# An antibody Fv against a molybdopterin synthase sulfur carrier

The binder covers a mixed surface on the molybdopterin synthase sulfur carrier subunit of Halioglobus japonicus: a hydrophobic patch of phenylalanines and prolines, flanked by a charged helix, a polar loop and the C-terminal tail. All structures and outcomes here come from computation, and no affinity has been measured.

Target: MIKVLFFGRVRESLDCAEQAVPFTSGLDLDALQQALIEEGGPSWGDVLTEENMIRAINHEVVDGNPELAEGDEVAFFPPVTGG

Starting Fv: VH: EVQLVESGGGLIQPGGSLRLSCVVSGFTIDGEVISWIRQAPGKGLEWVSVILTERLTFYADSVKGRFTISRDSSQNTLYLQMNSLRAEDTAVYYCARDGPDGFAWGQGTLVTVSS VL: DIQMTQSPSPLSASVGDRVTITCQASQDISNYLNWYQQKPGKAPKLLIHDASKLQAGVPSRFSGSGSGTDFTFTISSLQPEDIATYYCQQHHELDLTFGGGTKVEIK

A model of the two together, with the target as the first chain:
């Protein structure tokens, strides 16, 4: 199982703080995100595909599309532009 | 009930250091988006820093390299370590939590940087 | 940074007047805009969350509207206890930005 966490206005907009996704061999971050959108519907698609959404795996921001491992924790945060 | 209480402010000389604390209750600090925000006397509100995880933090350009945000989950406490303080850092410092019903703020702690 | 432009500043009005404060964002922030009241020596108090959601315990004379880039905060009938500075704040992005504030005074 992959543990998925939503923060800030992402949590608010989805009305969801946490969700579990079954792990399958070869699952990557983009596929996980797509699975969340398919389960949640169009409103989840609107939020999760916003430009510059911050994605993290195990407390580290990722810029690419890495493969996941069993037990990974994935988090979604609103963007940041400064700094 | 959600409550945030800042402390650690005081008078310090330029170049000095202070550590601010924000003790929270009504929620656990883990997994929360919490910011430091400051207000210079007679001025508006300025974002200083935010912590998302232990290793994921962001800072305003004006404090980057000098200030460090951190937290201690066992004490339910947020910190702001302020080094190389300048006169322009004089402000009331607030911690604020981005929660499901909007932002909750502490009452603030005053930092005065003066010789 | 998302710039927040707030007007007017300052504002003088009489008790019972309708007061309107506006806030413009430099880019689309959907409805992720908050309104605060701040009295001297006190922390900002959240009045309105996400453009129009009135906080519990806040009098119904306070309201907010707008989305995208243009937002309005209204006091339908100004009361003496409403003397304060009012701020808008976006939370579309984690690096929060605030309007410059509107100091409301009774003339």
């Amino acid at each position: 199982m992959i543990k998925v966490l939503f923060f800030g206005r992402v949590r608010e907009s989805l009305d969801c703080a946490e969700q579990a996704v079954p792990f399958t061999s070869g699952l990557d971050l983009d596929a996980l995100q797509q699975a969340l959108i398919e389960e949640g519907g169009p409103s989840w698609g609107d939020v999760l595909t916003e430009e510059n959404m911050i994605r993290a795996i195990n407390h580290e921001v990722v810029d690419g599309n890495p493969e996941l491992a069993e037990g990974d924790e994935v988090a979604f945060f609103p963007p940041v532009t400064g700094g | 009930e959600v409550q945030l209480v800042e402390s650690g402010g005081g008078l310090i000389q330029p170049g000095g250091s202070l550590r601010l604390s924000c003790v929270v209750s009504g929620f656990t600090i883990d997994g929360e988006v919490i910011s430091w925000i400051r207000q210079a006397p007679g001025k508006g509100l300025e974002w200083v820093s935010v912590i998302l995880t232990e290793r994921l933090t962001f800072y305003a350009d004006s404090v980057k390299g000098r200030f460090t945000i951190s937290r201690d989950s066992s004490q339910n406490t947020l910190y702001l370590q302020m080094n190389s303080l300048r006169a322009e850092d004089t402000a009331v410092y607030y911690c604020a939590r981005d929660g499901p019903d909007g932002f909750a703020w502490g009452q603030g702690t005053l930092v005065t940087v003066s010789s | 940074d998302i710039q927040m432009t707030q007007s007017p500043s300052p504002l003088s009005a009489s008790v019972g007047d309708r007061v309107t404060i506006t806030c413009q964002a430099s880019q689309d922030i959907s409805n992720y805009l908050n309104w605060y009241q701040q009295k001297p020596g006190k922390a900002p108090k959240l009045l309105i969350h996400d453009a129009s959601k009135l906080q519990a315990g806040v009098p119904s004379r306070f309201s907010g509207s707008g989305s995208g880039t243009d937002f309005t905060f209204t006091i339908s009938s100004l009361q003496p206890e409403d003397i304060a500075t009012y701020y808008c704040q976006q939370h579309h992005e984690l690096d929060l930005t605030f309007g410059g504030g509107t100091k409301v005074e009774i003339k």

Numbering runs sequentially along each chain rather than following an antibody scheme. Each variant is built on, and compared with, the incumbent, the best design so far.

## The hydrophobic patch and the tail

Heavy F58->D / light L94->I ranks far worse than the starting design. Heavy F58, in CDR-H2, lay against target I54 and V80, while light L94, in CDR-L3, touched target P78 and V80. The variant has no reliable pose. A carboxylate on this greasy surface is a plausible cause, though the substitutions are not separated.

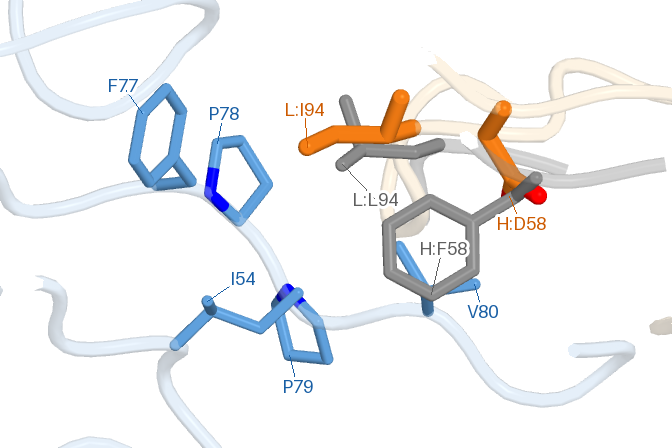
Heavy F58->D / light L94->I near target I54, P78 and V80, with old side chains gray, new ones orange and target residues blue. Here and below, any dashes link polar atoms that lie close in one sampled model; the text follows the consensus of the predictions, so the two can differ.

Heavy V33->Y / light H91->K is expected to hurt badly. Heavy V33, in CDR-H1, rested on target F7, and light H91 only grazed target R9 and E12. No dependable complex emerges. Tyrosine may be too bulky, or lysine may be repelled by target R9.

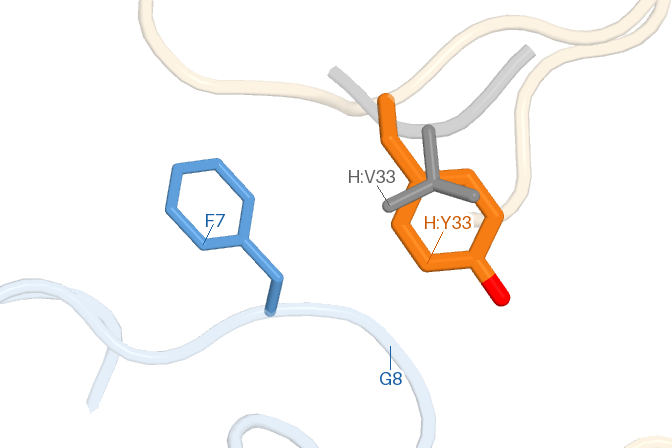
Heavy V33->Y beside target F7 and G8.

Heavy V33->I / heavy F58->I ranks worse. The binder shifts: heavy I33 meets target P78 instead of F7, and heavy I58 gives up target I54 and V80 for a glancing touch on V61. Isoleucine is hydrophobic, but may lack the broad face that the ring supplied.

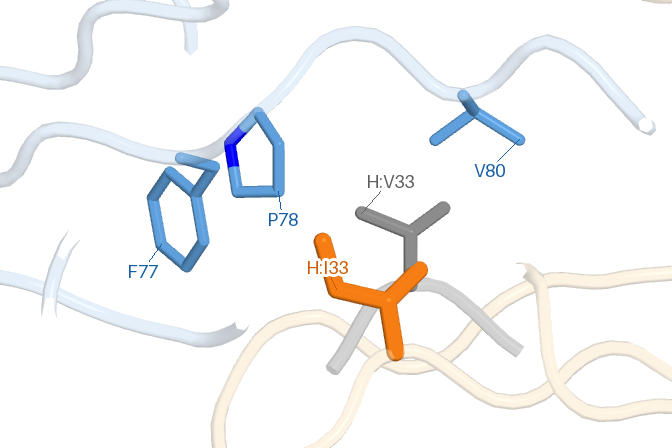
Heavy V33->I with target F77, P78 and V80, the old binder overlaid on the new pose.

Light L94->I / light D95->S leaves the ranking about level, so the starting design stays. In an altered pose, light I94 lies against target I54, V61 and V80, without leucine's backbone hydrogen bond to P79. Light S95 loses aspartate's bonds to the backbone of target T81 and G82. New packing may offset these losses. Since isoleucine is tolerated here, suspicion for the earlier collapse falls more on heavy D58.

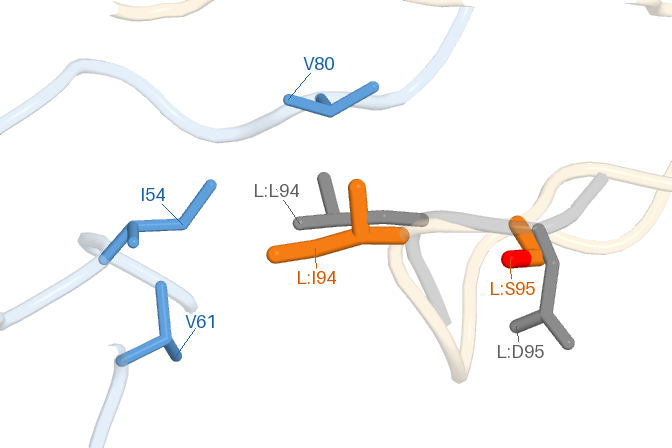
Light L94->I / light D95->S with target I54, V61 and V80, the old binder overlaid on the new pose.

Heavy V33->I alone is predicted to stabilize the complex and becomes the incumbent. Valine reached only target F7, whereas isoleucine also touches G8, F77 and P78, apparently filling spare room. This implicates heavy F58->I in the setback when the two were paired.

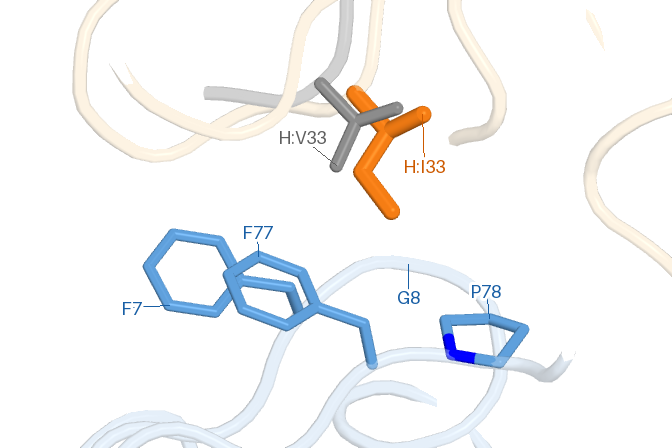
Heavy V33->I among target F7, G8, F77 and P78.

Heavy L52->K / heavy L56->K is expected to be a much weaker binder. These CDR-H2 leucines covered target F77 and V61, respectively, and the variant cannot be placed with confidence. Burying lysines on nonpolar surface probably costs them their hydration with little in return.

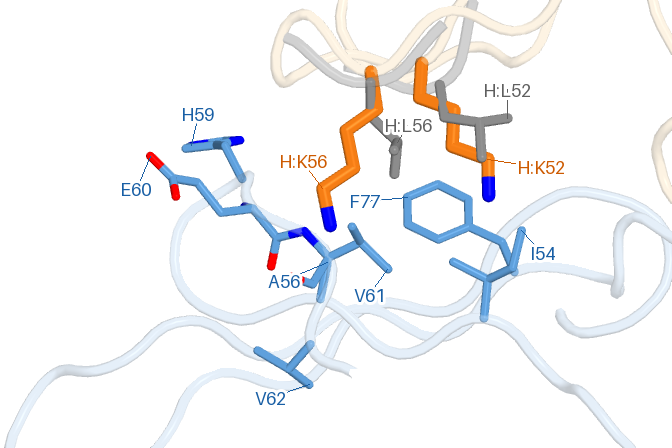
Heavy L52->K / heavy L56->K near target V61 and F77, the variant overlaid on the earlier design's pose.

## The light-chain loops and the charged helix

Light H92->Y / light L94->T makes little predicted difference and is not kept. Like histidine, light Y92 rests on target R9 and bonds to it through the backbone. Light T94 retains its backbone bond to target P79 and its contact with V80, while its hydroxyl reaches the backbone of P78 and P79. Polar bonds seem able to replace some of leucine's packing.

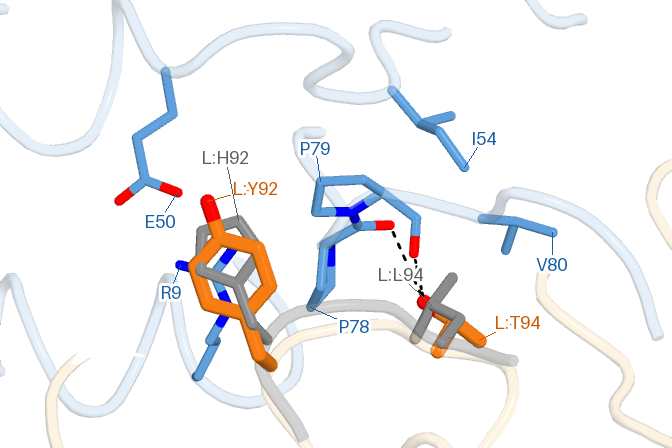
Light H92->Y / light L94->T near target R9, P78, P79 and V80.

Light Y32->F / light H92->S ranks better and is carried forward. In CDR-L1, light F32 still lies against target R9 but loses tyrosine's hydrogen bond to S13. Light S92 keeps the backbone bond to target R9 and trades packing for a side-chain bond. Across the interface, heavy T53 and R55 gain bonds to target H59, while heavy R55 loses its salt bridge with target E60. With so much adjusting, neither substitution can claim the gain.

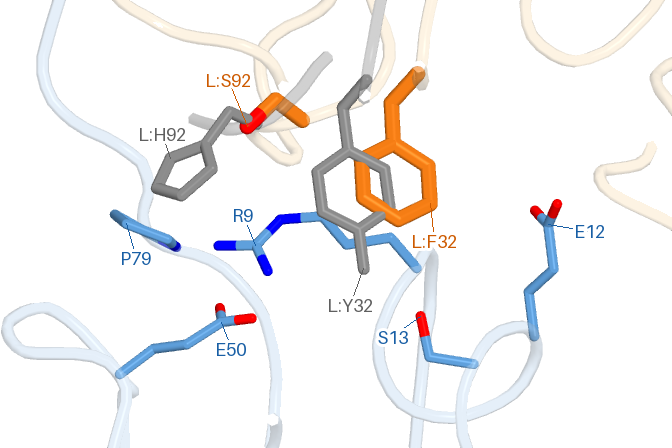
Light Y32->F / light H92->S around target R9, E12 and S13.

Heavy L52->F / light S92->L is predicted to destabilize the complex severely. The pose changes, with heavy F52 leaving target F7 to sit against I54, F77 and V80. Light L92 loses its hold on target R9 and merely brushes N52. The larger ring may force this shift, although either substitution could contribute.

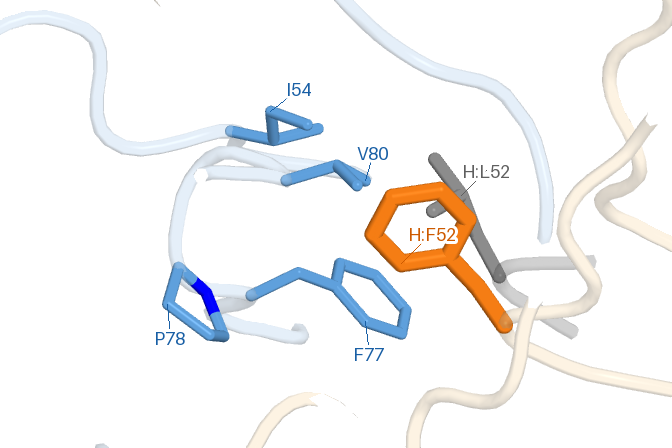
Heavy L52->F with target I54, F77 and V80, the old binder overlaid on the new pose.

With heavy G99->F / light E93->Y, the ranking scarcely moves and the incumbent stands. Heavy position 99, in CDR-H3, makes no lasting target contact before or after. Light Y93 keeps glutamate's contact with target P79 and leans on T81 instead of hydrogen-bonding to it, which looks like an even trade.

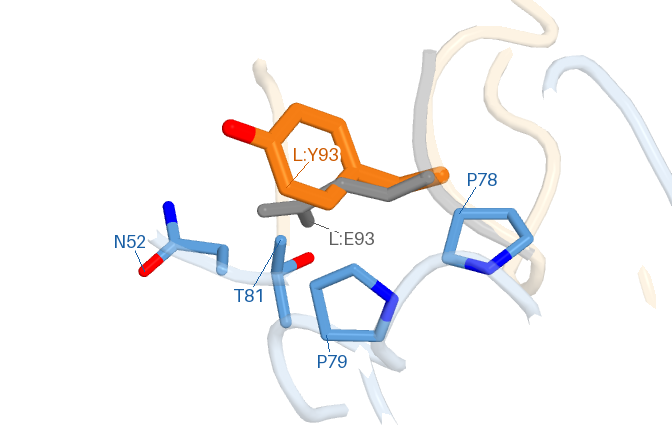
Light E93->Y beside target P79 and T81.

Heavy G31->D / light F32->K is expected to hurt. Heavy D31 gains a backbone bond to target R11, which glycine barely reached, but CDR-H2 loses its bonds to target H59. Light K32 still lies along target R9, setting a positive charge beside an arginine, where an aromatic ring is likely the better partner.

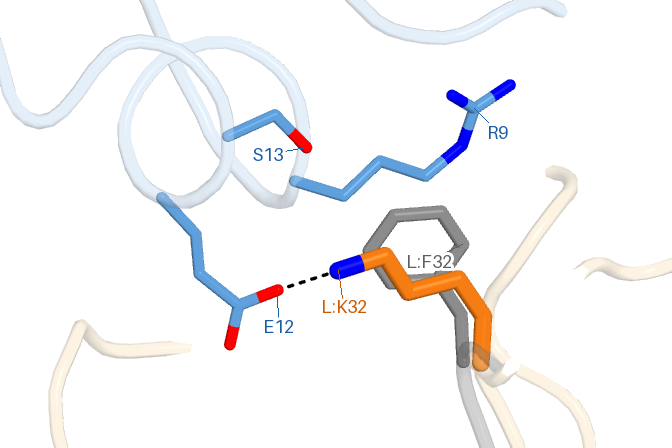
Light F32->K facing target R9, E12 and S13.

Light S92->Y ranks about the same, and serine is retained. Tyrosine preserves the backbone bond to target R9 and replaces the side-chain bond with packing. Histidine, serine and tyrosine have all made that backbone bond, suggesting that it matters more than the side chain.

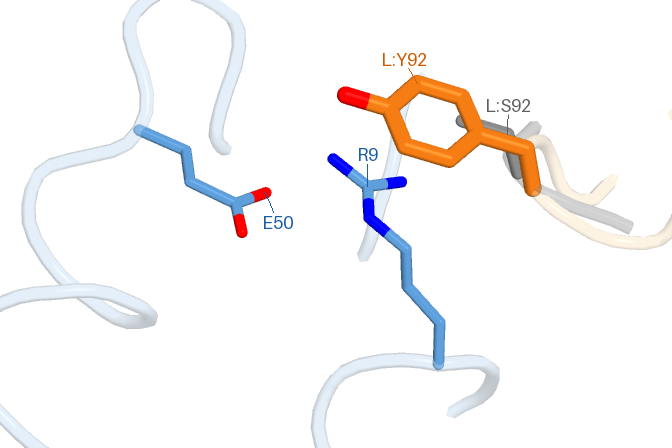
Light S92->Y near target R9 and E50.

Light E93->D / light L94->F ranks far worse. Light E93 reached target P79 and T81, and light L94 nestled among target F77, P78 and V80. The variant yields no trustworthy pose. Phenylalanine may overfill a site that accepted isoleucine and threonine, though the shorter aspartate could also matter.

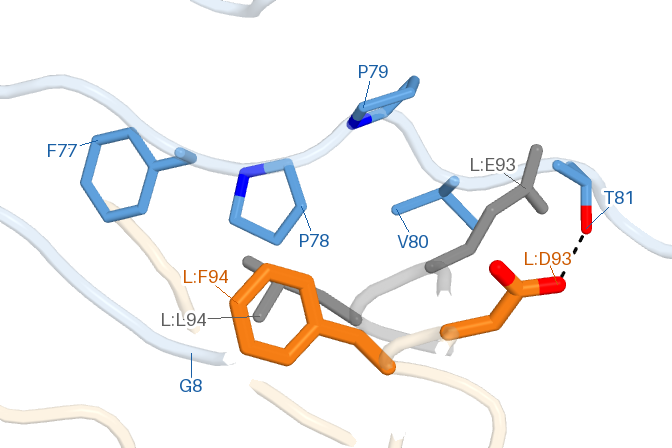
Light E93->D / light L94->F along target F77, P78, P79, V80 and T81.

## The heavy-chain loops, from the polar loop to the helix

Heavy L52->D is expected to be a weaker binder. Leucine spanned target F7 and F77, but aspartate touches only F77, and the neighboring bonds to target H59 disappear. As a lone substitution, it gives direct support to the idea that these rings favor a nonpolar partner at this position.

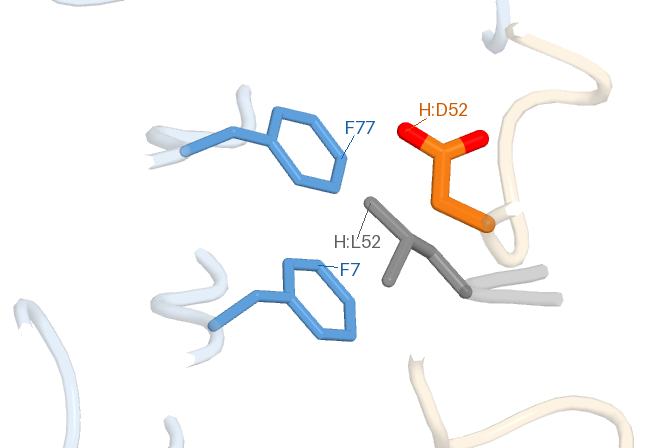
Heavy L52->D against target F7 and F77.

Heavy T53->L / light H91->Y is predicted to destabilize the complex. Heavy L53 touches target F7, H59 and A75 but cannot make threonine's hydrogen bond to H59, and heavy R55 loses its bond there too. Light Y91 now presses on target R9, while light S92 loses its side-chain bond to that arginine. The added packing apparently fails to repay the lost polar contacts.

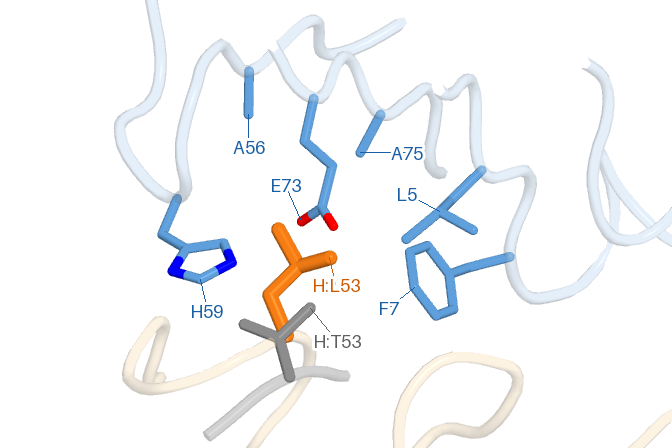
Heavy T53->L near target F7, H59 and A75.

Heavy R55->Y / heavy D98->W also ranks worse. Heavy Y55 lies against target H59 and E60 without arginine's bond to H59. Where aspartate only skimmed target G8, heavy W98 contacts G8, R9 and P78 and bonds to E12. Meanwhile, light H49 and S92 lose side-chain bonds to target E12 and R9, respectively, so the new bulk may disturb existing interactions.

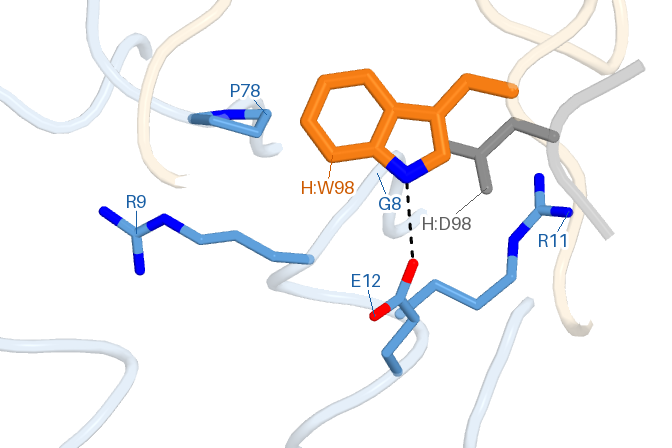
Heavy D98->W among target G8, R9, E12 and P78.

Heavy I33->E / heavy F103->M is expected to help and takes over as the incumbent. Heavy E33 exchanges isoleucine's packing on target F7 for a hydrogen bond to the backbone of G8. Heavy position 103 has no steady target contact in either form, and light S92 loses its side-chain bond to target R9. Satisfying a backbone amide may explain the gain, but an indirect effect of methionine cannot be excluded.

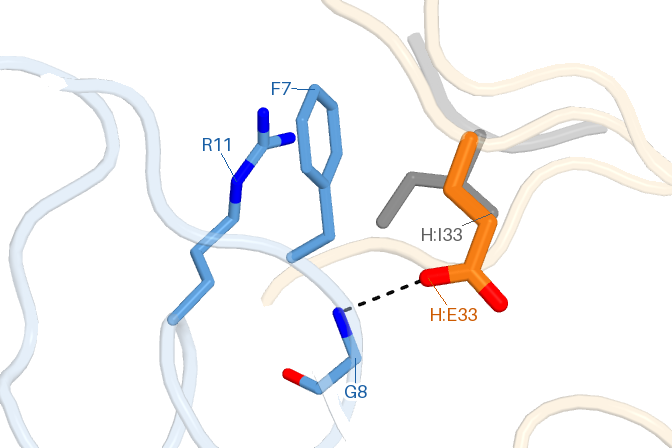
Heavy I33->E near target F7, G8 and R11.

## What this target wants

The best design overall combines heavy V33->E / heavy F103->M / light Y32->F / light H92->S. It ranks far better than the start, and its interface is predicted with confidence.

Final Fv: VH: EVQLVESGGGLIQPGGSLRLSCVVSGFTIDGEEISWIRQAPGKGLEWVSVILTERLTFYADSVKGRFTISRDSSQNTLYLQMNSLRAEDTAVYYCARDGPDGMAWGQGTLVTVSS VL: DIQMTQSPSPLSASVGDRVTITCQASQDISNFLNWYQQKPGKAPKLLIHDASKLQAGVPSRFSGSGSGTDFTFTISSLQPEDIATYYCQQHSELDLTFGGGTKVEIK

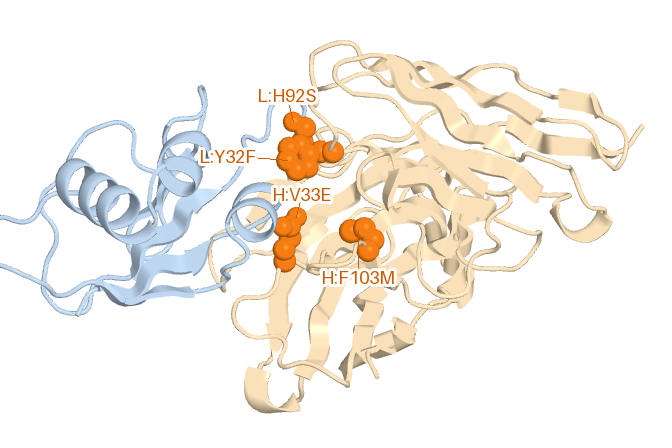
The whole final complex, with the target pale blue, the binder pale orange and side chains that differ from the start as orange spheres.

The predictions favor a hydrophobic core over target F7, F77 and V80, supplied by leucines at heavy 52 and 56 and phenylalanine at heavy 58. Light 94 suits a modest side chain such as leucine, isoleucine or threonine. At heavy 33, isoleucine improves on valine, and glutamate reaching the target G8 backbone features in the top-ranked design.

Around that core, they favor hydrogen-bonding residues at heavy 53 and 55 for the target's N58 and H59, and an aromatic ring at light 32 against target R9. Light 92 can vary if its backbone still reaches that arginine. The best design also keeps heavy E32 paired with target R11 and CDR-L3 bonded along the target's tail, although light 93 and 95 show some tolerance.

The predictions argue against charge at heavy 52, 56 or 58 and lysine near target R9. Large rings at heavy 33, 52 or 98 and light 91 or 94 also appear only in lower-ranked variants. Most of these warnings rest on paired substitutions, so they are less certain than the case against aspartate at heavy 52.